Client: How does a small binder cover a helical surface where tryptophans and other nonpolar side chains lie among charged groups and amides? My target is a DUF309 domain-containing protein.

Target: MPNEKHFNGRRHRPTMQASPLSTEEAELLEQGRMDFDNGRYWHAHEAWEDLWNSLKRRNAEMSEILLVQGLIQTAALLYNHQRKKSRGVANQWSKLTPKLAPWKIAWGFDIEQHVENISVYAEDVDLWQQTYENMKLPVANEVME

Starting minibinder: MDLTDEEVEERFTRSYSRYSKAYGGNPAFIALAKKLEENKGEDISVRYMIFLDFLFELLAGDVPE

This is the structural model for those sequences.
Amino acid sequence: MPNEKHFNGRRHRPTMQASPLSTEEAELLEQGRMDFDNGRYWHAHEAWEDLWNSLKRRNAEMSEILLVQGLIQTAALLYNHQRKKSRGVANQWSKLTPKLAPWKIAWGFDIEQHVENISVYAEDVDLWQQTYENMKLPVANEVME
Amino acid sequence: MDLTDEEVEERFTRSYSRYSKAYGGNPAFIALAKKLEENKGEDISVRYMIFLDFLFELLAGDVPE
């Protein structure tokens, strides 16, 4: 049936699209990513808090403000995990998931995969001995320059 | 090397002081201050979590339930 691929014109509900960041904002996102990817979770949240404040000052979309809050909370989750604070891990997990769940890709990152990667640490306390060297903020389907 | 526990405490205190100066008369911030005092023996990661949740709720008047 050649025309059924566009059944009544409906498709999957569109995923959210993040607006471009300013140069300064993109630098803050990247600084937080670098810190996050190197296990410096306190530094990562500080960079992303600056990004969060920039979005607030310019009245960015609420979904984008929540996206940054969710990213900050993934860093907070892992910081609590490193310090073996299971209630802190569970608390940040419960709060970040509704903020990140609507996203697939944003600002060059695979948010959906990031949540899946974090979930391993949030749902299995026996991973207290797990290293963080492989915990990277996933880059979306893109060739690095 | 990552930050020492002492360096983290200093950074947390500095951040808290900044928000205290901006929001110290706000009833919600006063409640945060009491909650942090009740948890002063907790690990910094837990106290940071409490503080962070407040910051997001202070702005979160528009956040869906």

Consultant: It must bury nonpolar surface while finding partners for the polar groups it covers, here using mainly its first and third helices. All structures and outcomes are computed, with no lab measurement behind them. Each mutant is compared with the template, the best design so far.

Client: Does F56L improve recognition of the target?

Consultant: No, predicted recognition worsens sharply. The binder's Phe56, in helix 3, lies against target Trp52, Gln69, Ile72 and Gln73. The smaller leucine misses Ile72, and binder Ser45 loses its hydrogen bonds to target Asn80. This template may need the ring's reach.

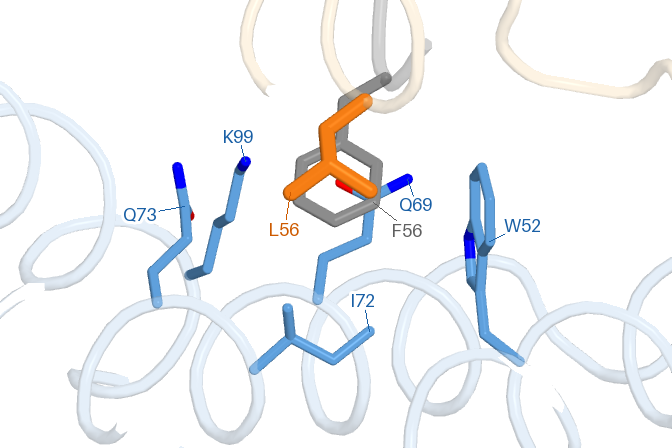
F56L beside target Trp52, Gln69, Ile72 and Gln73, with the old side chain gray, the new one orange and target residues blue. Here and below, any dashes link polar atoms that lie close in one sampled model; the text counts only contacts that most of the models share.

Client: Should I expect D53S to leave binding intact, or change it?

Consultant: Expect a large change for the worse. The binder's Asp53 forms a salt bridge with target Lys95 and a hydrogen bond with Gln92. The mutant has no reliable pose, plausibly because short, neutral serine cannot replace that charge pairing.

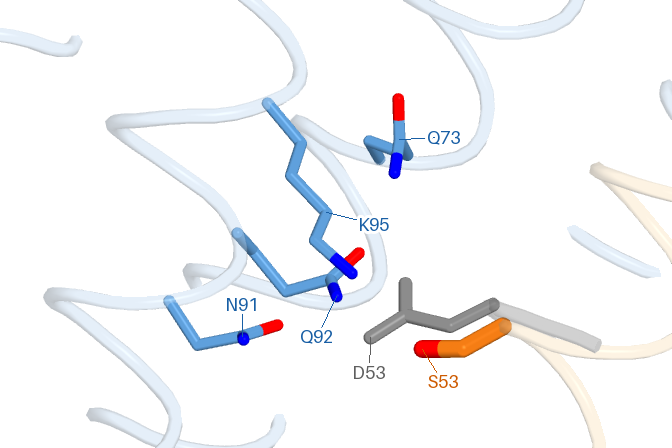
D53S laid onto the template's pose, near target Gln92 and Lys95.

Client: True or false: E42P changes binding very little.

Consultant: False; predicted binding deteriorates greatly. The binder's loop residue Glu42 only grazes target Arg87, and proline makes no lasting contact. Next door, binder Asp43 trades its salt bridge with target Arg83 for one with Lys85. Proline's rigid backbone may reshape the loop.

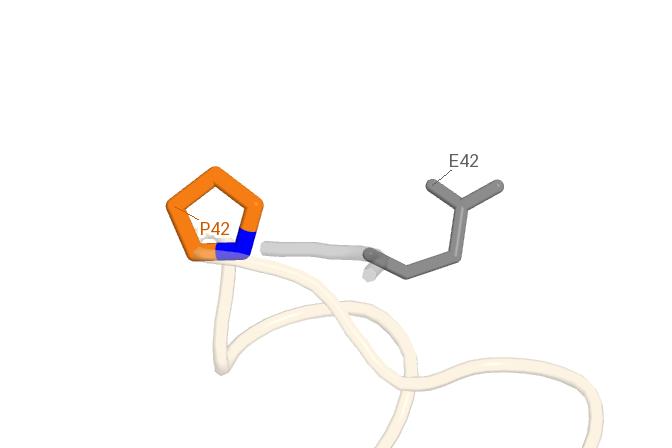
E42P, with the old binder laid onto the new pose and no target residue close enough to draw.

Client: Does M49H improve recognition?

Consultant: No, modelled recognition is far worse. The binder's Met49, in helix 3, rests against target Gly88, Asn91 and Gln92. Histidine yields no trustworthy pose; perhaps its rigid ring fits poorly there.

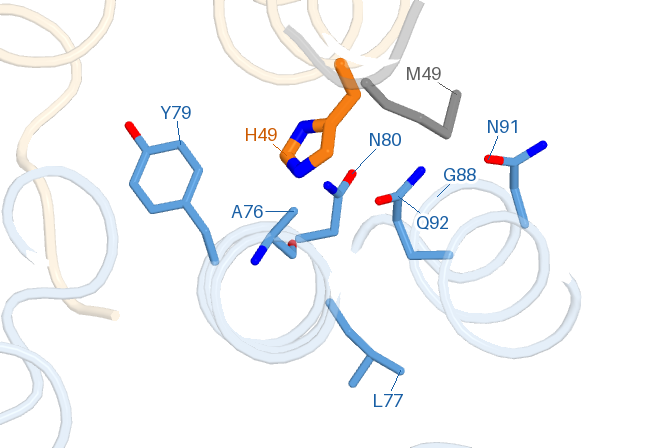
M49H laid onto the template's pose, near target Gly88, Asn91 and Gln92.

Client: Should L3Q leave binding intact?

Consultant: Expect it to become much weaker. Leu3, in the binder's opening loop, covers target Trp42 and His43. Glutamine leaves His43 for Arg40 and hydrogen-bonds to the backbone of target Tyr41, which apparently cannot repay the lost nonpolar cover.

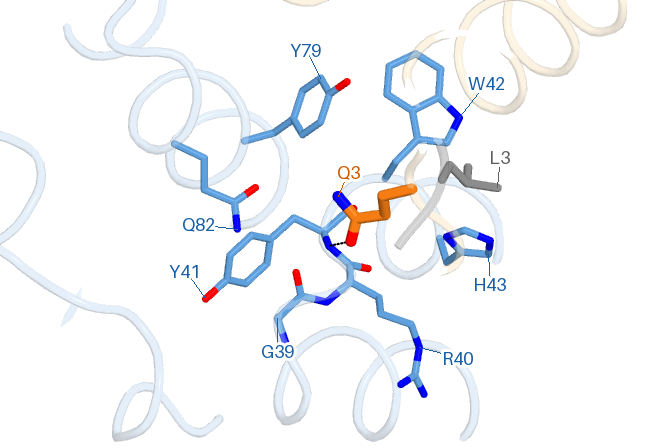
L3Q near target Arg40, Tyr41, Trp42 and His43.

Client: True or false: R11Y makes little difference.

Consultant: False; predicted binding falls steeply. Arg11, in the binder's helix 1, forms a salt bridge with target Glu46. Tyrosine touches Glu46 and Trp42 but lacks the charge, and a new bridge from binder Arg18 to target Glu49 does not appear to compensate.

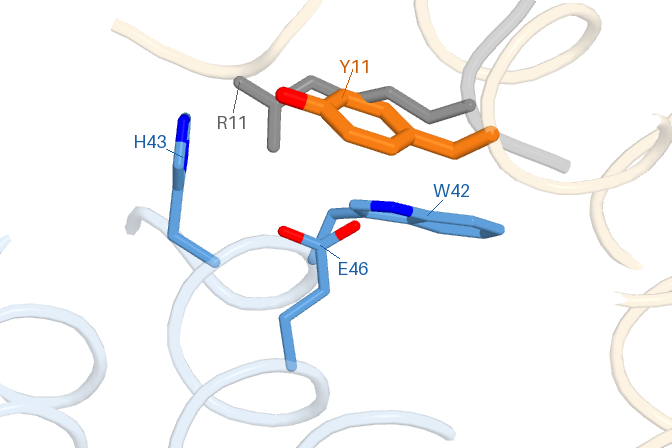
R11Y beside target Trp42, His43 and Glu46.

Client: Does Y48F improve recognition?

Consultant: Yes, predicted recognition improves, and this mutant becomes the template. In helix 3, the binder's ring still contacts target Trp42, His45 and Ala76, but gives up its hydrogen bond to His45. Binder Tyr19 gains hydrogen bonds to target Glu49 and Asn53. Removing the hydroxyl may let the binder settle better.

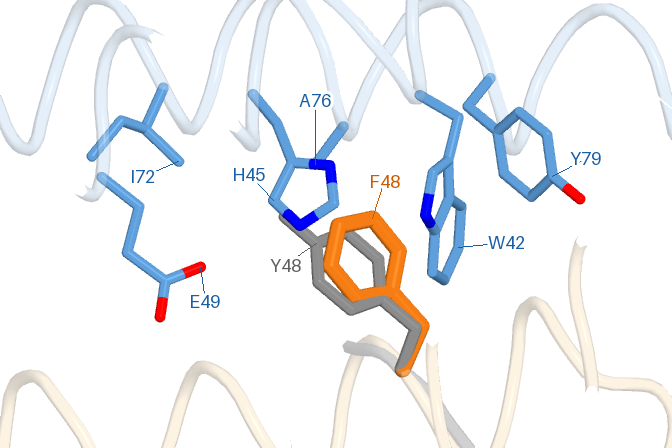
Y48F among target Trp42, His45, Ala76 and Tyr79.

Client: Should I expect L52I to change binding?

Consultant: No, expect it to stay about the same. The binder's Leu52, in helix 3, rests on target Ile72. Isoleucine only brushes Ile72, Gln73, Ala76 and Gln92, but its similar size and nonpolar character seem sufficient. The template keeps leucine.

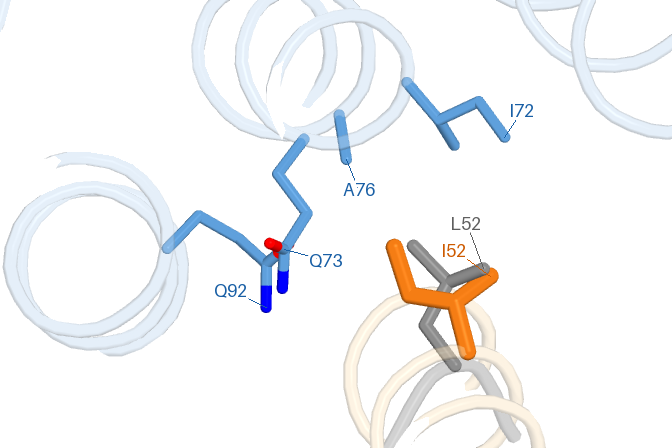
L52I near target Ile72, Gln73, Ala76 and Gln92.

Client: True or false: L52F changes binding very little.

Consultant: False; computed binding deteriorates badly. The binder's new ring contacts target His45 and Glu49 instead of Ile72, suggesting it is too bulky for leucine's space.

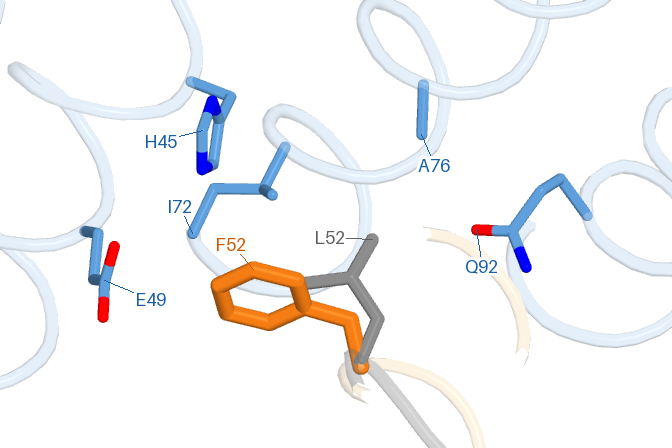
L52F near target His45, Glu49 and Ile72.

Client: Does R11Y improve recognition now that the template has Phe48?

Consultant: No, predicted recognition again drops sharply, this time without a reliable pose. Losing the binder's salt bridge to target Glu46 remains the likely cause.

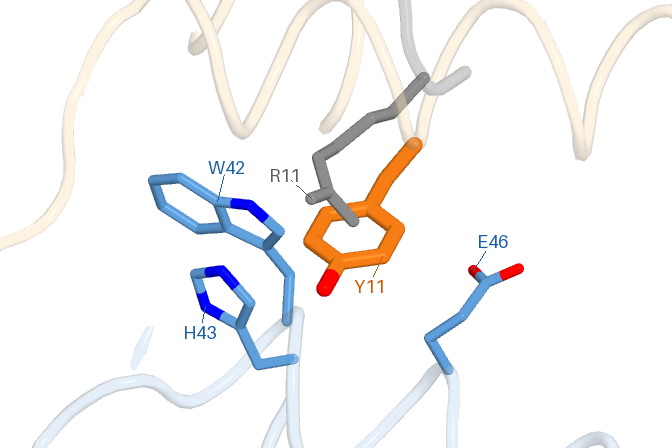
R11Y near target Trp42, His43 and Glu46.

Client: Should F12W leave binding intact, or change it?

Consultant: Expect a change for the worse. Both the binder's Phe12, in helix 1, and its larger replacement lie against target Trp42. The contacts do not explain the decline.

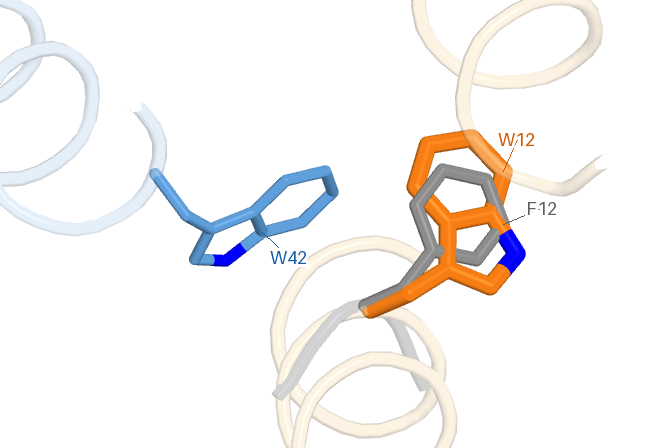
F12W beside target Trp42.

Client: True or false: L55Y hardly affects binding.

Consultant: False; predicted binding is far weaker. The binder's Leu55, in helix 3, contacts target Trp52. Tyrosine keeps that contact and hydrogen-bonds to target Glu49, but binder Tyr19 loses its bond to target Asn53, and binder Leu52 leaves target Ile72. The larger ring may displace its neighbors.

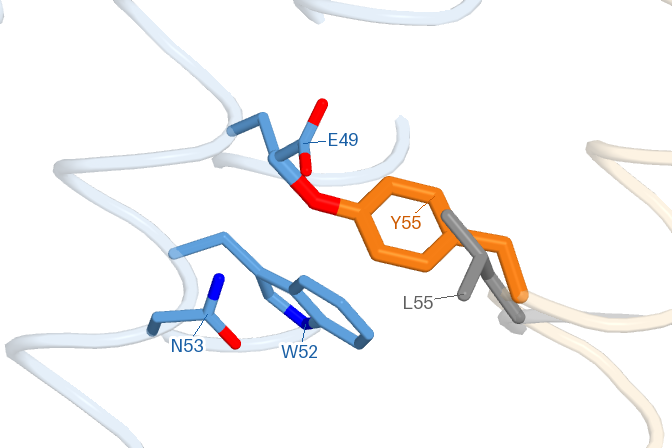
L55Y beside target Glu49, Trp52 and Asn53.

Client: Does M49N improve recognition?

Consultant: Yes, modelled recognition improves, and the mutation joins Y48F in the template. The binder's Met49 had been resting only on target Asn91, whereas asparagine hydrogen-bonds to target Asn80 and Gln92. Given the histidine result, a compact amide's fit probably matters more than polarity alone.

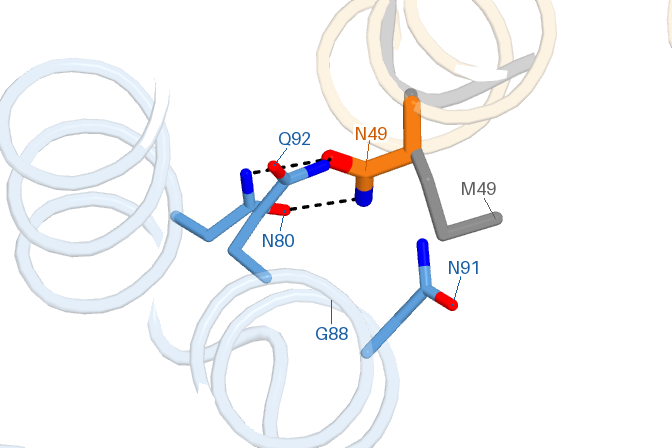
M49N among target Asn80, Gly88, Asn91 and Gln92.

Client: Should I expect R11N to leave binding intact?

Consultant: No, expect a large loss. The binder's asparagine touches target Trp42 but forfeits the Glu46 salt bridge, and the binder adopts a different pose. As with tyrosine, the missing charge seems responsible.

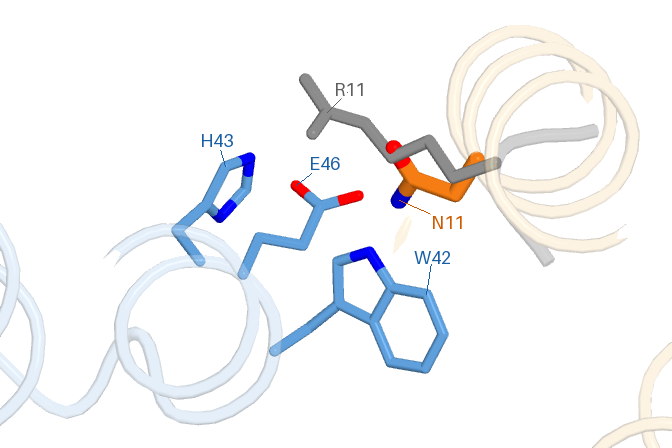
R11N near target Trp42, His43 and Glu46.

Client: True or false: on this template, F56L changes binding very little.

Consultant: True, by prediction, so Phe56 stays. This time leucine keeps all four target partners, including Ile72, and adds a backbone hydrogen bond to Gln69. Binder Glu57 also engages target Gln73 and Lys99. The mutation's cost evidently depends on the rest of the binder.

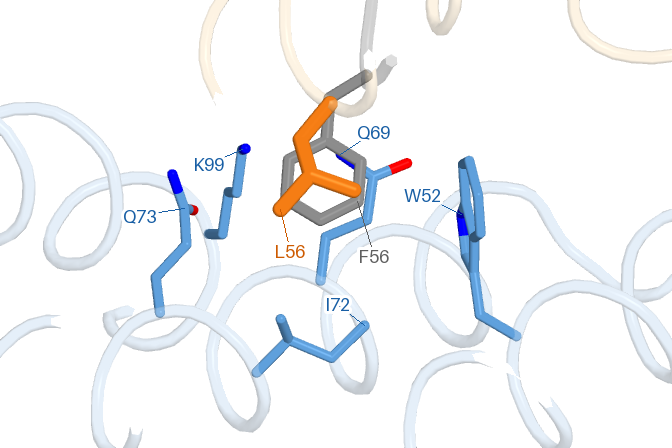
F56L beside target Trp52, Gln69, Ile72, Gln73 and Lys99.

Client: Does reverting with F48Y improve recognition?

Consultant: No, predicted recognition worsens greatly. The binder's ring regains the hydrogen bond to target His45 but loses contact with Tyr79, while binder Tyr19 loses its bond to target Asn53. This supports the idea that the hydroxyl hinders the fit.

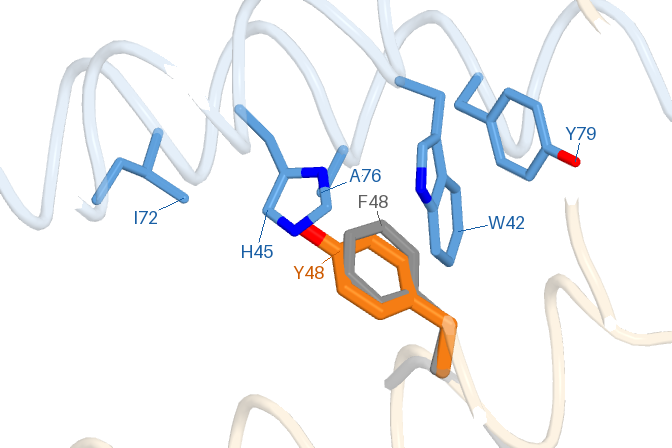
F48Y among target Trp42, His45, Ala76 and Tyr79.

Client: Should I expect L52F to change binding on this template?

Consultant: Yes, expect it to be much worse. The binder's Leu52 only lightly touches target Ile72, Ala76 and Gln92, yet phenylalanine again ends up against His45. Light contact apparently does not mean spare room.

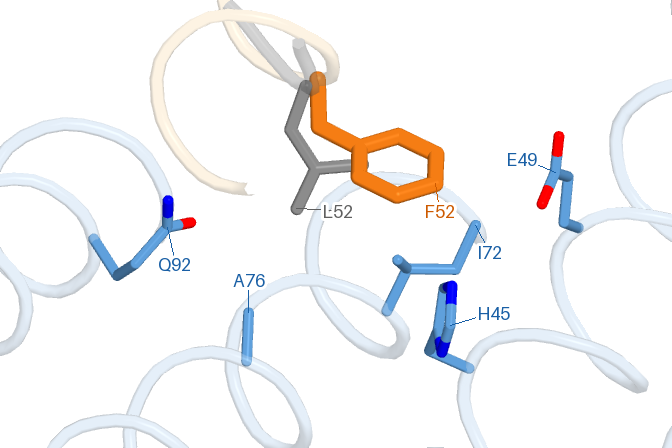
L52F near target His45, Ile72, Ala76 and Gln92.

Client: Which design comes out best?

Consultant: The one carrying Y48F and M49N. It is predicted to bind better than the start, with a confidently modelled interface.

Final minibinder: MDLTDEEVEERFTRSYSRYSKAYGGNPAFIALAKKLEENKGEDISVRFNIFLDFLFELLAGDVPE

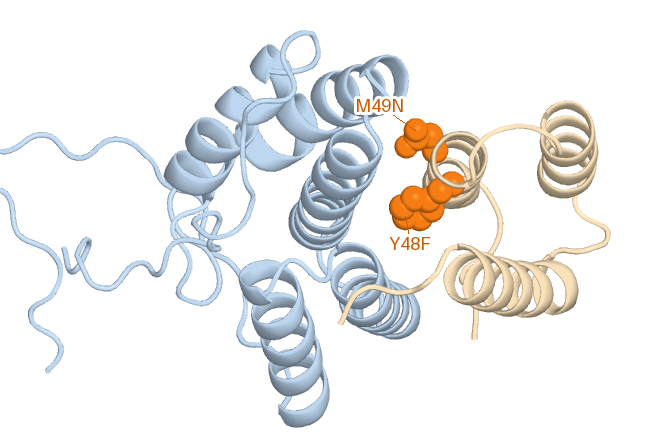
The final complex, with the target pale blue, the binder pale orange and the side chains that differ from the start as orange spheres.

Client: What does this target want from a binder?

Consultant: The predictions favor nonpolar cover for target Trp42 from binder Leu3, Val8, Phe12 and Phe48. Around target Trp52 and Ile72, they favor leucine or isoleucine at binder position 52, leucine at 55 and phenylalanine at 56, where leucine is tolerated only on the later template.

They also favor matched polar partners: binder Arg11 with target Glu46, binder Asp53 with target Lys95, and binder Asn49 with target Asn80 and Gln92. Binder Asp5 and Asp43 pair with target Arg83, and binder Tyr19 with target Glu49 and Asn53, though none of those three binder residues is tested directly.

In the binder, they argue against removing the charges at 11 or 53, bulkier side chains at 12, 52 or 55, proline at 42 and histidine at 49. They likewise disfavor gaining a hydrogen bond at the expense of nonpolar fit, as with Gln3 or Tyr48.